User: A tryptophan shares a binding site with leucines and prolines on my target, a DUF1579 domain-containing protein from Nonomuraea.

The target sequence: MHAGDEFTPPRPDPALRRLDFLVGTWSLTGQFDSTGETGAELRGTATFRWLPGGFFLVHHWSRTFHLDGHLVQDIGYEFYDYIPETDAYRSHFFTNLGGYDETGNKYLGHFDGPELVLIGPVRTTSRPHPDGTITQHTDLPAGPGQWIPWLHTQLHRTG

The starting 63-residue minibinder: MKLSEKEKEKLKSIYKDFFGEDLEIDDENEEILAELAKYRGNIDDNNRMTYILLIDVAKRRKS

Modelled complex:
Amino acid sequence: MHAGDEFTPPRPDPALRRLDFLVGTWSLTGQFDSTGETGAELRGTATFRWLPGGFFLVHHWSRTFHLDGHLVQDIGYEFYDYIPETDAYRSHFFTNLGGYDETGNKYLGHFDGPELVLIGPVRTTSRPHPDGTITQHTDLPAGPGQWIPWLHTQLHRTG
Amino acid sequence: MKLSEKEKEKLKSIYKDFFGEDLEIDDENEEILAELAKYRGNIDDNNRMTYILLIDVAKRRKS
């Protein structure tokens, strides 16, 4: 008779496949949402790859832009997973720019139709397009239910 | 609108930590920063990086 149950390794939740549109290597271009026409240009690269096992999508970026006239190089890693109990996507990120607030390095996410909406220290909305590009809009919090547009970017696949 | 002295000291501390430079607050950018900050509650309650981004927005609007 059975001495014990056969071990079955955990499998990733099927909801994680909704993130497959991100997978690849990308070039980034971006423009700041400002009242002037000379908003600083953002340029960079990003990769999204599944960690073996399929439980975590790993996002690595390197991007360059100016903040208050200072050149900033933002290099970081972000790990996406899924919380079945709340039907929510989640990410934790780490950047060379730092994040010294214990709650400032996390996002919770959901899909609004085809758009992935991540809410954390800022709000980022990512939309895939039929031509294979991804557009993203990032808004800064400005009070209860209030957001200020800050940055928009385009991801163009390079691999 | 005006930032309290406590709020100014916090913003200057955040800016100094991030850029290594002193933040100059003038009347125009102070008014914009104070307006944005009132919707976010206490400055201590927000992500420090968010304030760097808000300072950048304020200065871009001024220019």

Model: All structures and binding effects here are computed estimates, untested by experiment. Each step mutates the current lead, initially your starting binder, and contact partners are target residues unless I say otherwise.

User: What do Phe19Tyr, Arg40Gly and Asn47Leu do together?

Model: Phe19, in the binder's first helix, rests on Leu67 and His70, while loop residues Arg40 and Asn47 graze Pro141 and Asp101. The variant scores far below the start. It has no reliable modeled placement, and no single mutation can be blamed.

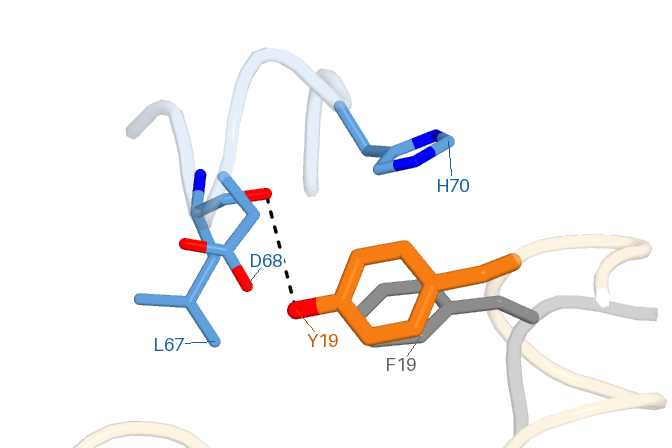
Phe19Tyr beside Leu67, Asp68 and His70, with the old side chain gray, the new orange and target residues blue. Throughout, dashed lines are the polar contacts of just the one model drawn; the text counts only contacts that most of the models share.

User: And Phe18Glu alone?

Model: Phe18, also in helix one, lies against Leu97. This is a much poorer predicted binder, with an uncertain pose. A carboxylate probably cannot replace a ring against that greasy leucine.

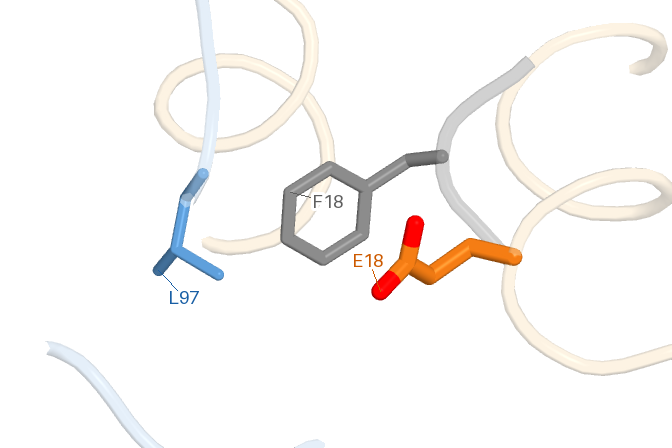
Phe18Glu beside target Leu97.

User: How about Arg61Asn?

Model: Arg61, in helix three, only brushes Ile148. The mutant is predicted to bind more weakly and lacks a dependable pose. So faint a contact doesn't explain that.

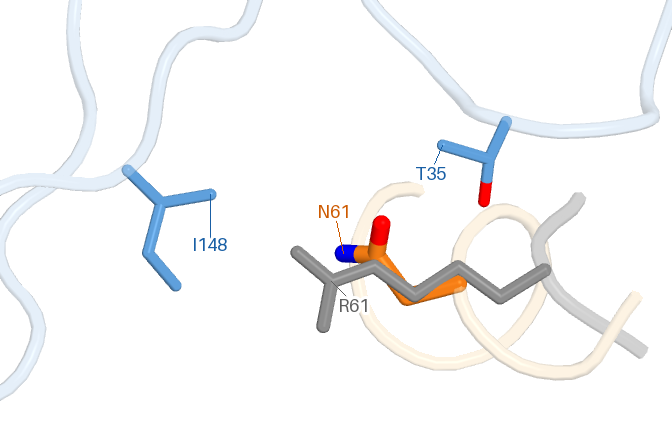
Arg61Asn near target Thr35 and Ile148.

User: What about Arg40Glu, Asp56Leu and Lys59Leu?

Model: Arg40 skims Pro141. In helix three, Asp56 touches Leu67 and hydrogen-bonds to Asp68's backbone, while Lys59 salt-bridges Asp68. The trio scores far below the start, its placement unresolved. Leucines cannot make those polar bonds, which may contribute.

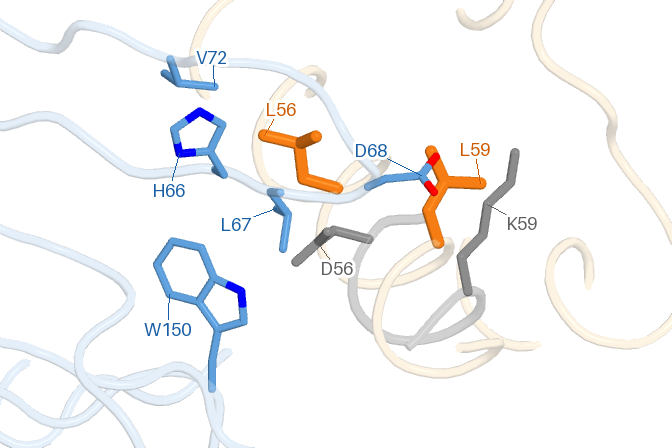
Asp56Leu and Lys59Leu near target Leu67, Asp68 and Trp150.

User: Suppose we combine Tyr15Glu, Phe19Met and Leu54Phe.

Model: Tyr15, in helix one, hydrogen-bonds to Asp68 and joins Phe19 against His70; Leu54, in helix three, meets Leu140. Predicted binding is far weaker, and no clear pose emerges. Glutamate might repel Asp68, though the mutations are confounded.

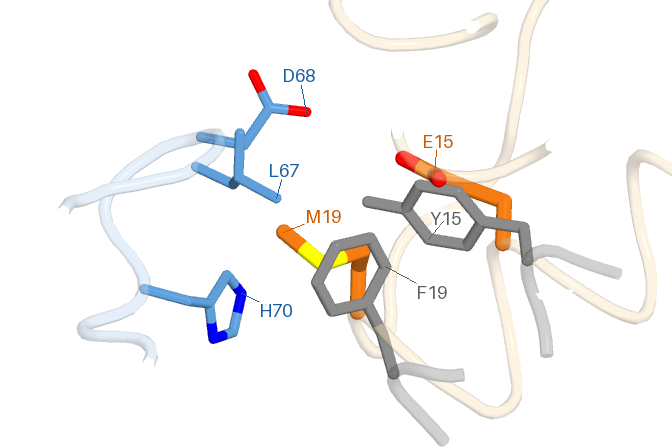
Phe19Met and Tyr15Glu near target Leu67, Asp68 and His70.

User: What does Arg61Lys do?

Model: Again the arginine hardly reaches Ile148. The variant scores level with the start, which remains the current lead. Lysine grazes Thr35 instead, apparently trading one marginal contact for another.

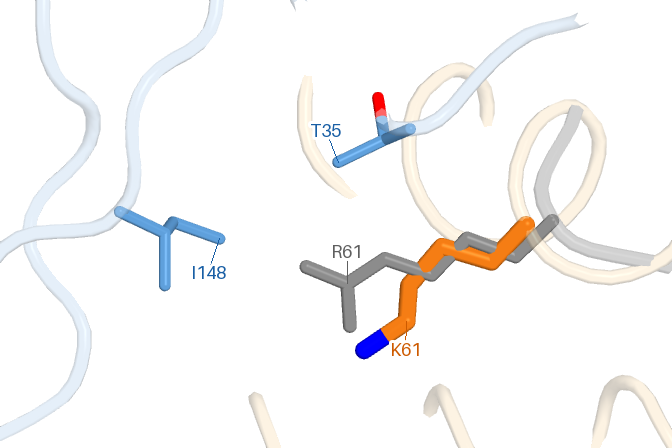
Arg61Lys near target Thr35 and Ile148.

User: And Leu36Met, Asn46Lys and Thr50Ile?

Model: Leu36 in helix two contacts Ile148, loop residue Asn46 brushes Asp101, and Thr50 in helix three meets Pro141. This is a better predicted binder and becomes the current lead. Met36 and Lys46 keep the same partners, while Ile50 adds Tyr100 and Pro121. Binder Arg48 gains a backbone hydrogen bond with Gly99, and binder Met49 settles against Leu97 and Gly99. Isoleucine plausibly suits those rings better than polar threonine, though its contribution isn't isolated.

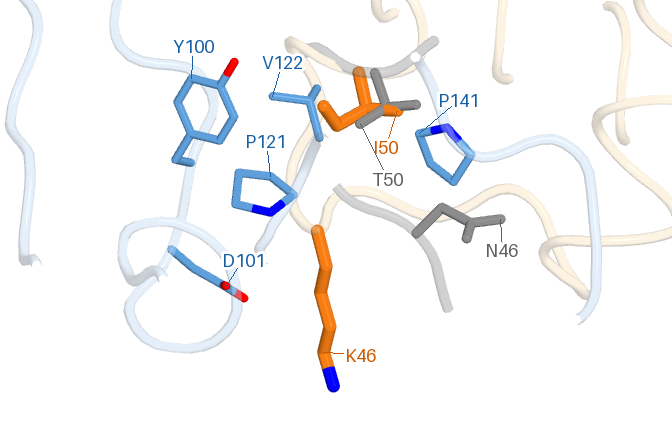
Thr50Ile and Asn46Lys near target Tyr100, Asp101, Pro121 and Pro141.

User: From there, what about Tyr15Gln, Ile52Glu and Lys59Phe?

Model: Tyr15 and Lys59 both bond to Asp68, and Ile52, in helix three, skims Leu67. The combination is predicted to bind far more weakly, without a trustworthy pose. Disturbing both bonds while adding negative charge nearby could be responsible.

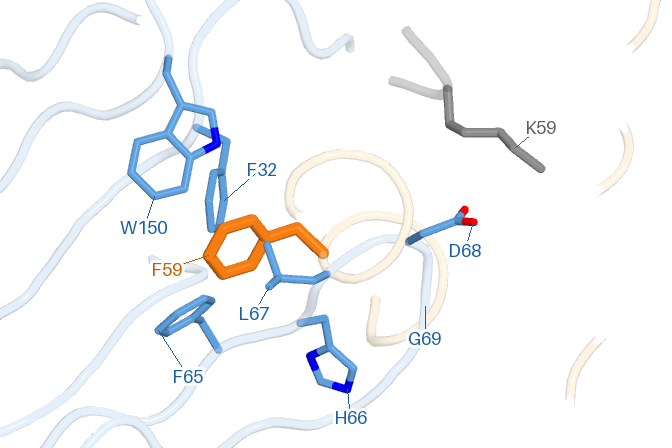
Lys59Phe, overlaid on the earlier pose, near target Leu67 and Asp68.

User: How does Tyr39Gln fare?

Model: Tyr39, in helix two, covers Ala142 and Gly143. The mutant scores above the current lead and replaces it. Glutamine keeps only Ala142, while binder Asn47 gains a hydrogen bond to Asp101. Perhaps the slimmer side chain lets the binder seat differently.

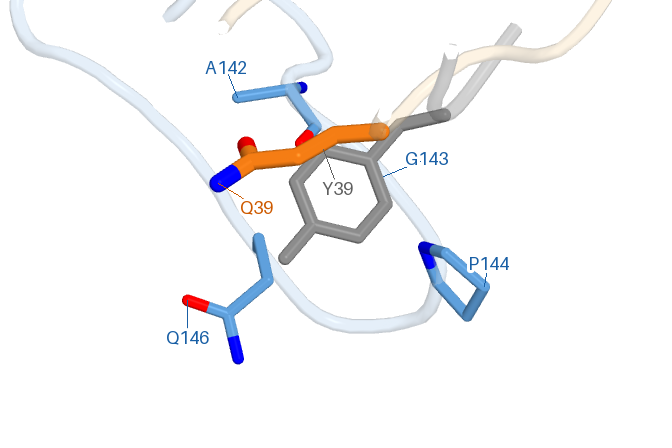
Tyr39Gln beside target Ala142 and Gly143.

User: And adding Glu35Met, Leu54Ala and Lys59Gln?

Model: Glu35, in helix two, has no steady partner; Leu54 touches Leu140, and Lys59 salt-bridges Asp68. The result is predicted to bind more tightly, so all three carry forward. Met35 reaches Ala142, Ala54 scarcely meets Leu140, and Gln59 touches Asp68 without the salt bridge. Binder Met36 gains Leu140, Gln39 gains Pro141, and Asn47 bonds to Gly104's backbone, although Ile50 loses Tyr100 and Leu53 loses Leu67. Extra nonpolar packing from helix two may outweigh the losses.

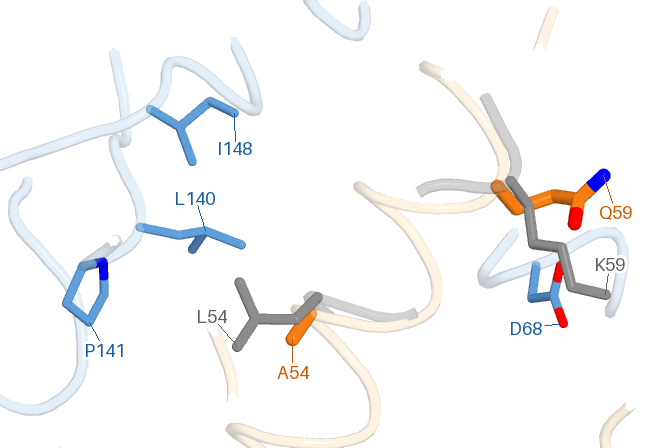
Leu54Ala and Lys59Gln near target Asp68, Leu140 and Pro141.

User: What happens with Arg61His?

Model: Arg61 now salt-bridges Asp33, contacts Ile148 and hydrogen-bonds to Pro149's backbone. Predicted binding is essentially unchanged, and the current lead stays. Histidine keeps only Ile148, suggesting those polar bonds add little.

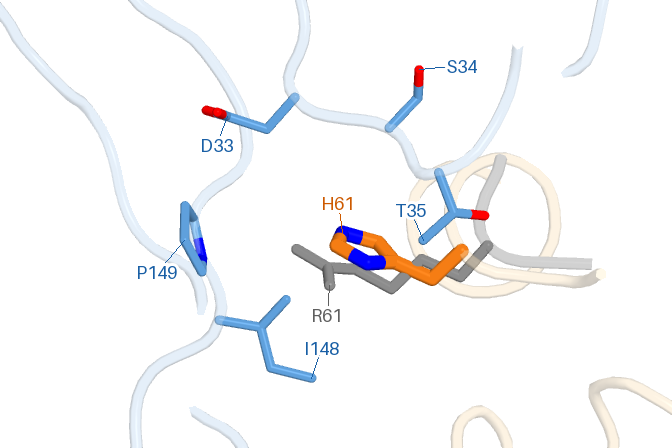
Arg61His near target Asp33, Ile148 and Pro149.

User: Consider Gln39Thr, Asn47Arg and Arg48Gln.

Model: Gln39 lies on Pro141 and Ala142. Asn47 touches Tyr100 and hydrogen-bonds to Asp101, Thr103 and Gly104, while Arg48, in helix three, pairs backbones with Gly99. This variant scores far below the current lead and cannot be placed reliably. Long arginine may not fit the network that asparagine's compact amide makes.

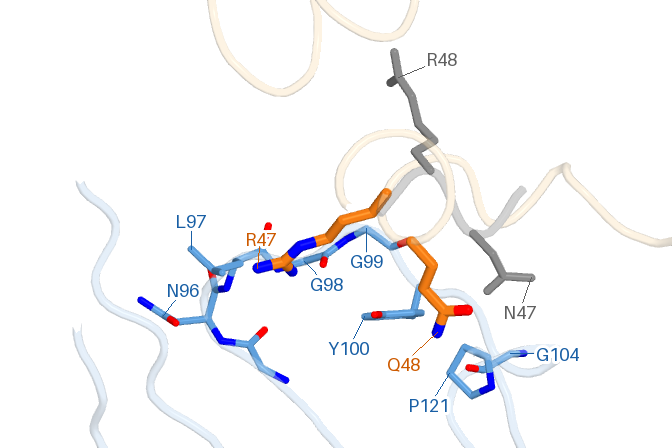
Asn47Arg and Arg48Gln, overlaid on the earlier pose, near target Gly99, Tyr100 and Gly104.

User: What of Asp44Asn, Met49Leu and Arg61His?

Model: Loop residue Asp44 has no lasting contact. Met49, in helix three, lies across Leu97, Gly99 and Tyr100 and pairs backbones with Gly99; Arg61 holds Asp33, Ile148 and Pro149. Together they give a far poorer predicted binder. Asn44 grazes Glu102, Leu49 loses Tyr100, both backbone bonds to Gly99 disappear, and binder Asn47 releases Thr103 and Gly104. Since Arg61His alone is neutral, branched leucine may be unsettling this loop.

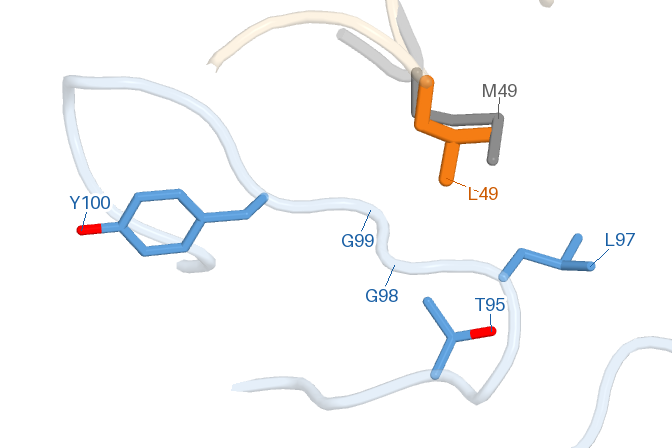
Met49Leu beside target Leu97, Gly99 and Tyr100.

User: And Phe18Ile?

Model: Phe18 still leans on Leu97. The mutant is predicted to bind much more weakly, with no convincing pose. Glutamate fares similarly, so the ring's size and shape probably matter beyond greasiness.

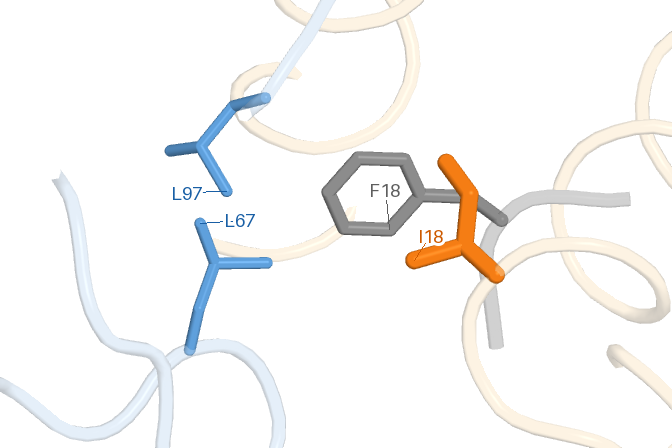
Phe18Ile near target Leu67 and Leu97.

User: How about Glu21Tyr, Leu53Ile and Asp56Val?

Model: Loop residue Glu21 hydrogen-bonds to His70. Leu53, in helix three, contacts Leu140 and Trp150, while Asp56 bonds to Trp150 and Asp68's backbone. The variant scores far below the current lead, its pose uncertain. Valine cannot make aspartate's bonds, and two new beta-branched residues may strain the helix.

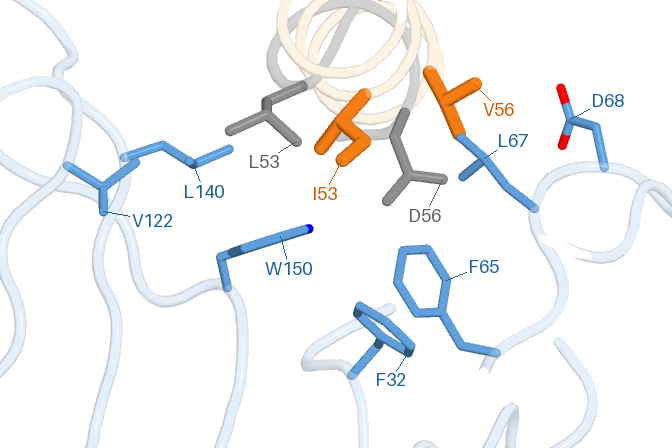
Asp56Val and Leu53Ile near target Asp68, Leu140 and Trp150.

User: What does Leu53Glu do alone?

Model: It replaces the leucine against Leu140 and Trp150, giving a poorer predicted binder. Glutamate keeps Trp150 and hydrogen-bonds to Tyr100 but loses Leu140, and binder Asn47 releases Gly104. The new bond probably doesn't repay putting charge in a nonpolar patch.

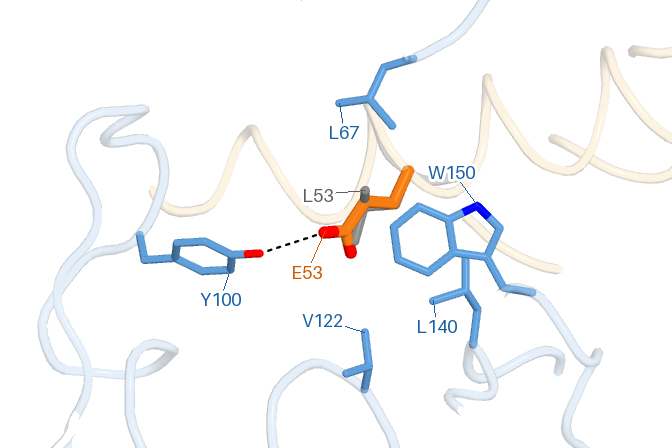
Leu53Glu near target Tyr100, Leu140 and Trp150.

User: And Asn42Asp with Met49Leu and Arg61His?

Model: Loop residue Asn42 has no regular partner, Met49 spans Leu97, Gly99 and Tyr100, and Arg61 holds Asp33, Ile148 and Pro149. Predicted binding is much weaker. Asp42 stays free and Leu49 keeps methionine's contacts, adding Gly98, yet binder Asn47 again loses Thr103 and Gly104. That repetition casts suspicion on Met49Leu, although it never appears alone.

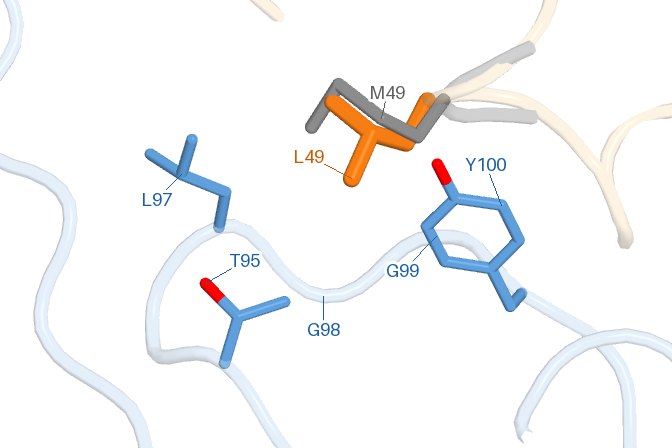
Met49Leu beside target Leu97, Gly98, Gly99 and Tyr100.

User: What about Phe19Leu, Asn47Lys and Ile50Phe?

Model: Phe19 rests on Leu67 and His70, Asn47 bonds to Asp101, Thr103 and Gly104, and Ile50 meets Pro121. This set scores far below the current lead, with no dependable placement. Lysine is unlikely to reproduce asparagine's bonds, though either other mutation could hurt too.

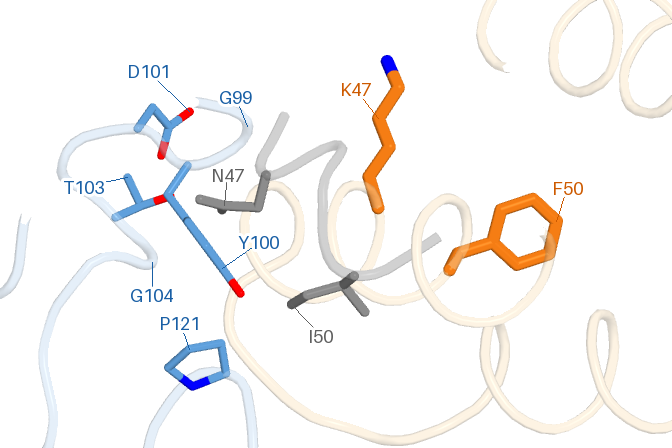
Asn47Lys and Ile50Phe, overlaid on the earlier pose, near target Asp101, Gly104 and Pro121.

User: And Phe19Tyr, Glu21Arg and Ile55Ala?

Model: Phe19 and Glu21 both engage His70, and Ile55, in helix three, touches Asp68. The variant is a much poorer predicted binder whose pose is unresolved. Altering three contacts along one target stretch may loosen it.

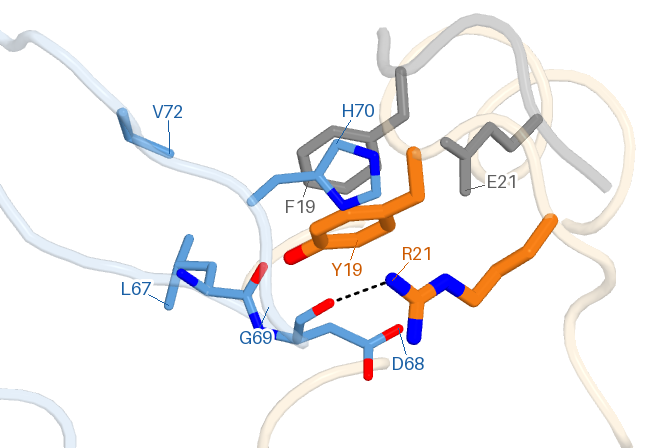
Phe19Tyr and Glu21Arg near target Leu67, Asp68 and His70.

User: Which design is best overall?

Model: The one carrying Glu35Met, Leu36Met, Tyr39Gln, Asn46Lys, Thr50Ile, Leu54Ala and Lys59Gln. It scores far above the start, and its interface is modeled with confidence.

Its sequence: MKLSEKEKEKLKSIYKDFFGEDLEIDDENEEILAMMAKQRGNIDDKNRMIYILAIDVAQRRKS

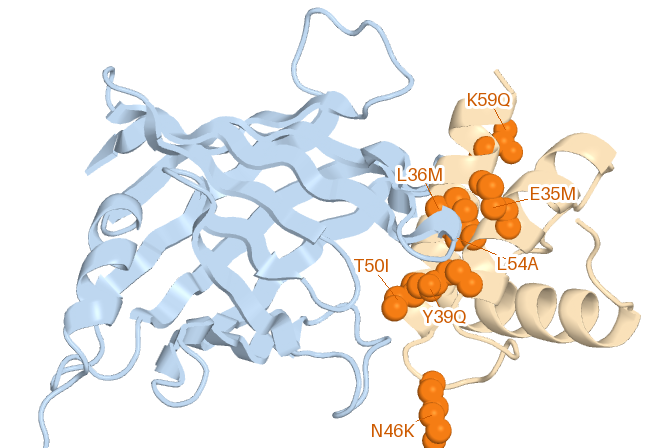
The final complex, target pale blue and binder pale orange, with changed side chains as orange spheres.

User: So what does this target want?

Model: The predictions favor nonpolar cover with well-placed hydrogen bonds. Single mutations support binder Phe18 against Leu97, Leu53 against Leu140 and Trp150, and glutamine over tyrosine at 39.

Combined mutations suggest, less firmly, methionines at 35 and 36 by Ala142, Ile50 on Pro121, and unbranched Met49 along the Gly99 loop, with Asn47's amide bonding beside it. They also favor keeping binder Tyr15, Phe19, Glu21 and Asp56 around the target's Leu67, Asp68 and His70.

Salt bridges from binder positions 59 and 61 look dispensable. The predictions argue against losing the ring at 18, putting glutamate at 53 or asparagine at 61, and disrupting Asn47's network.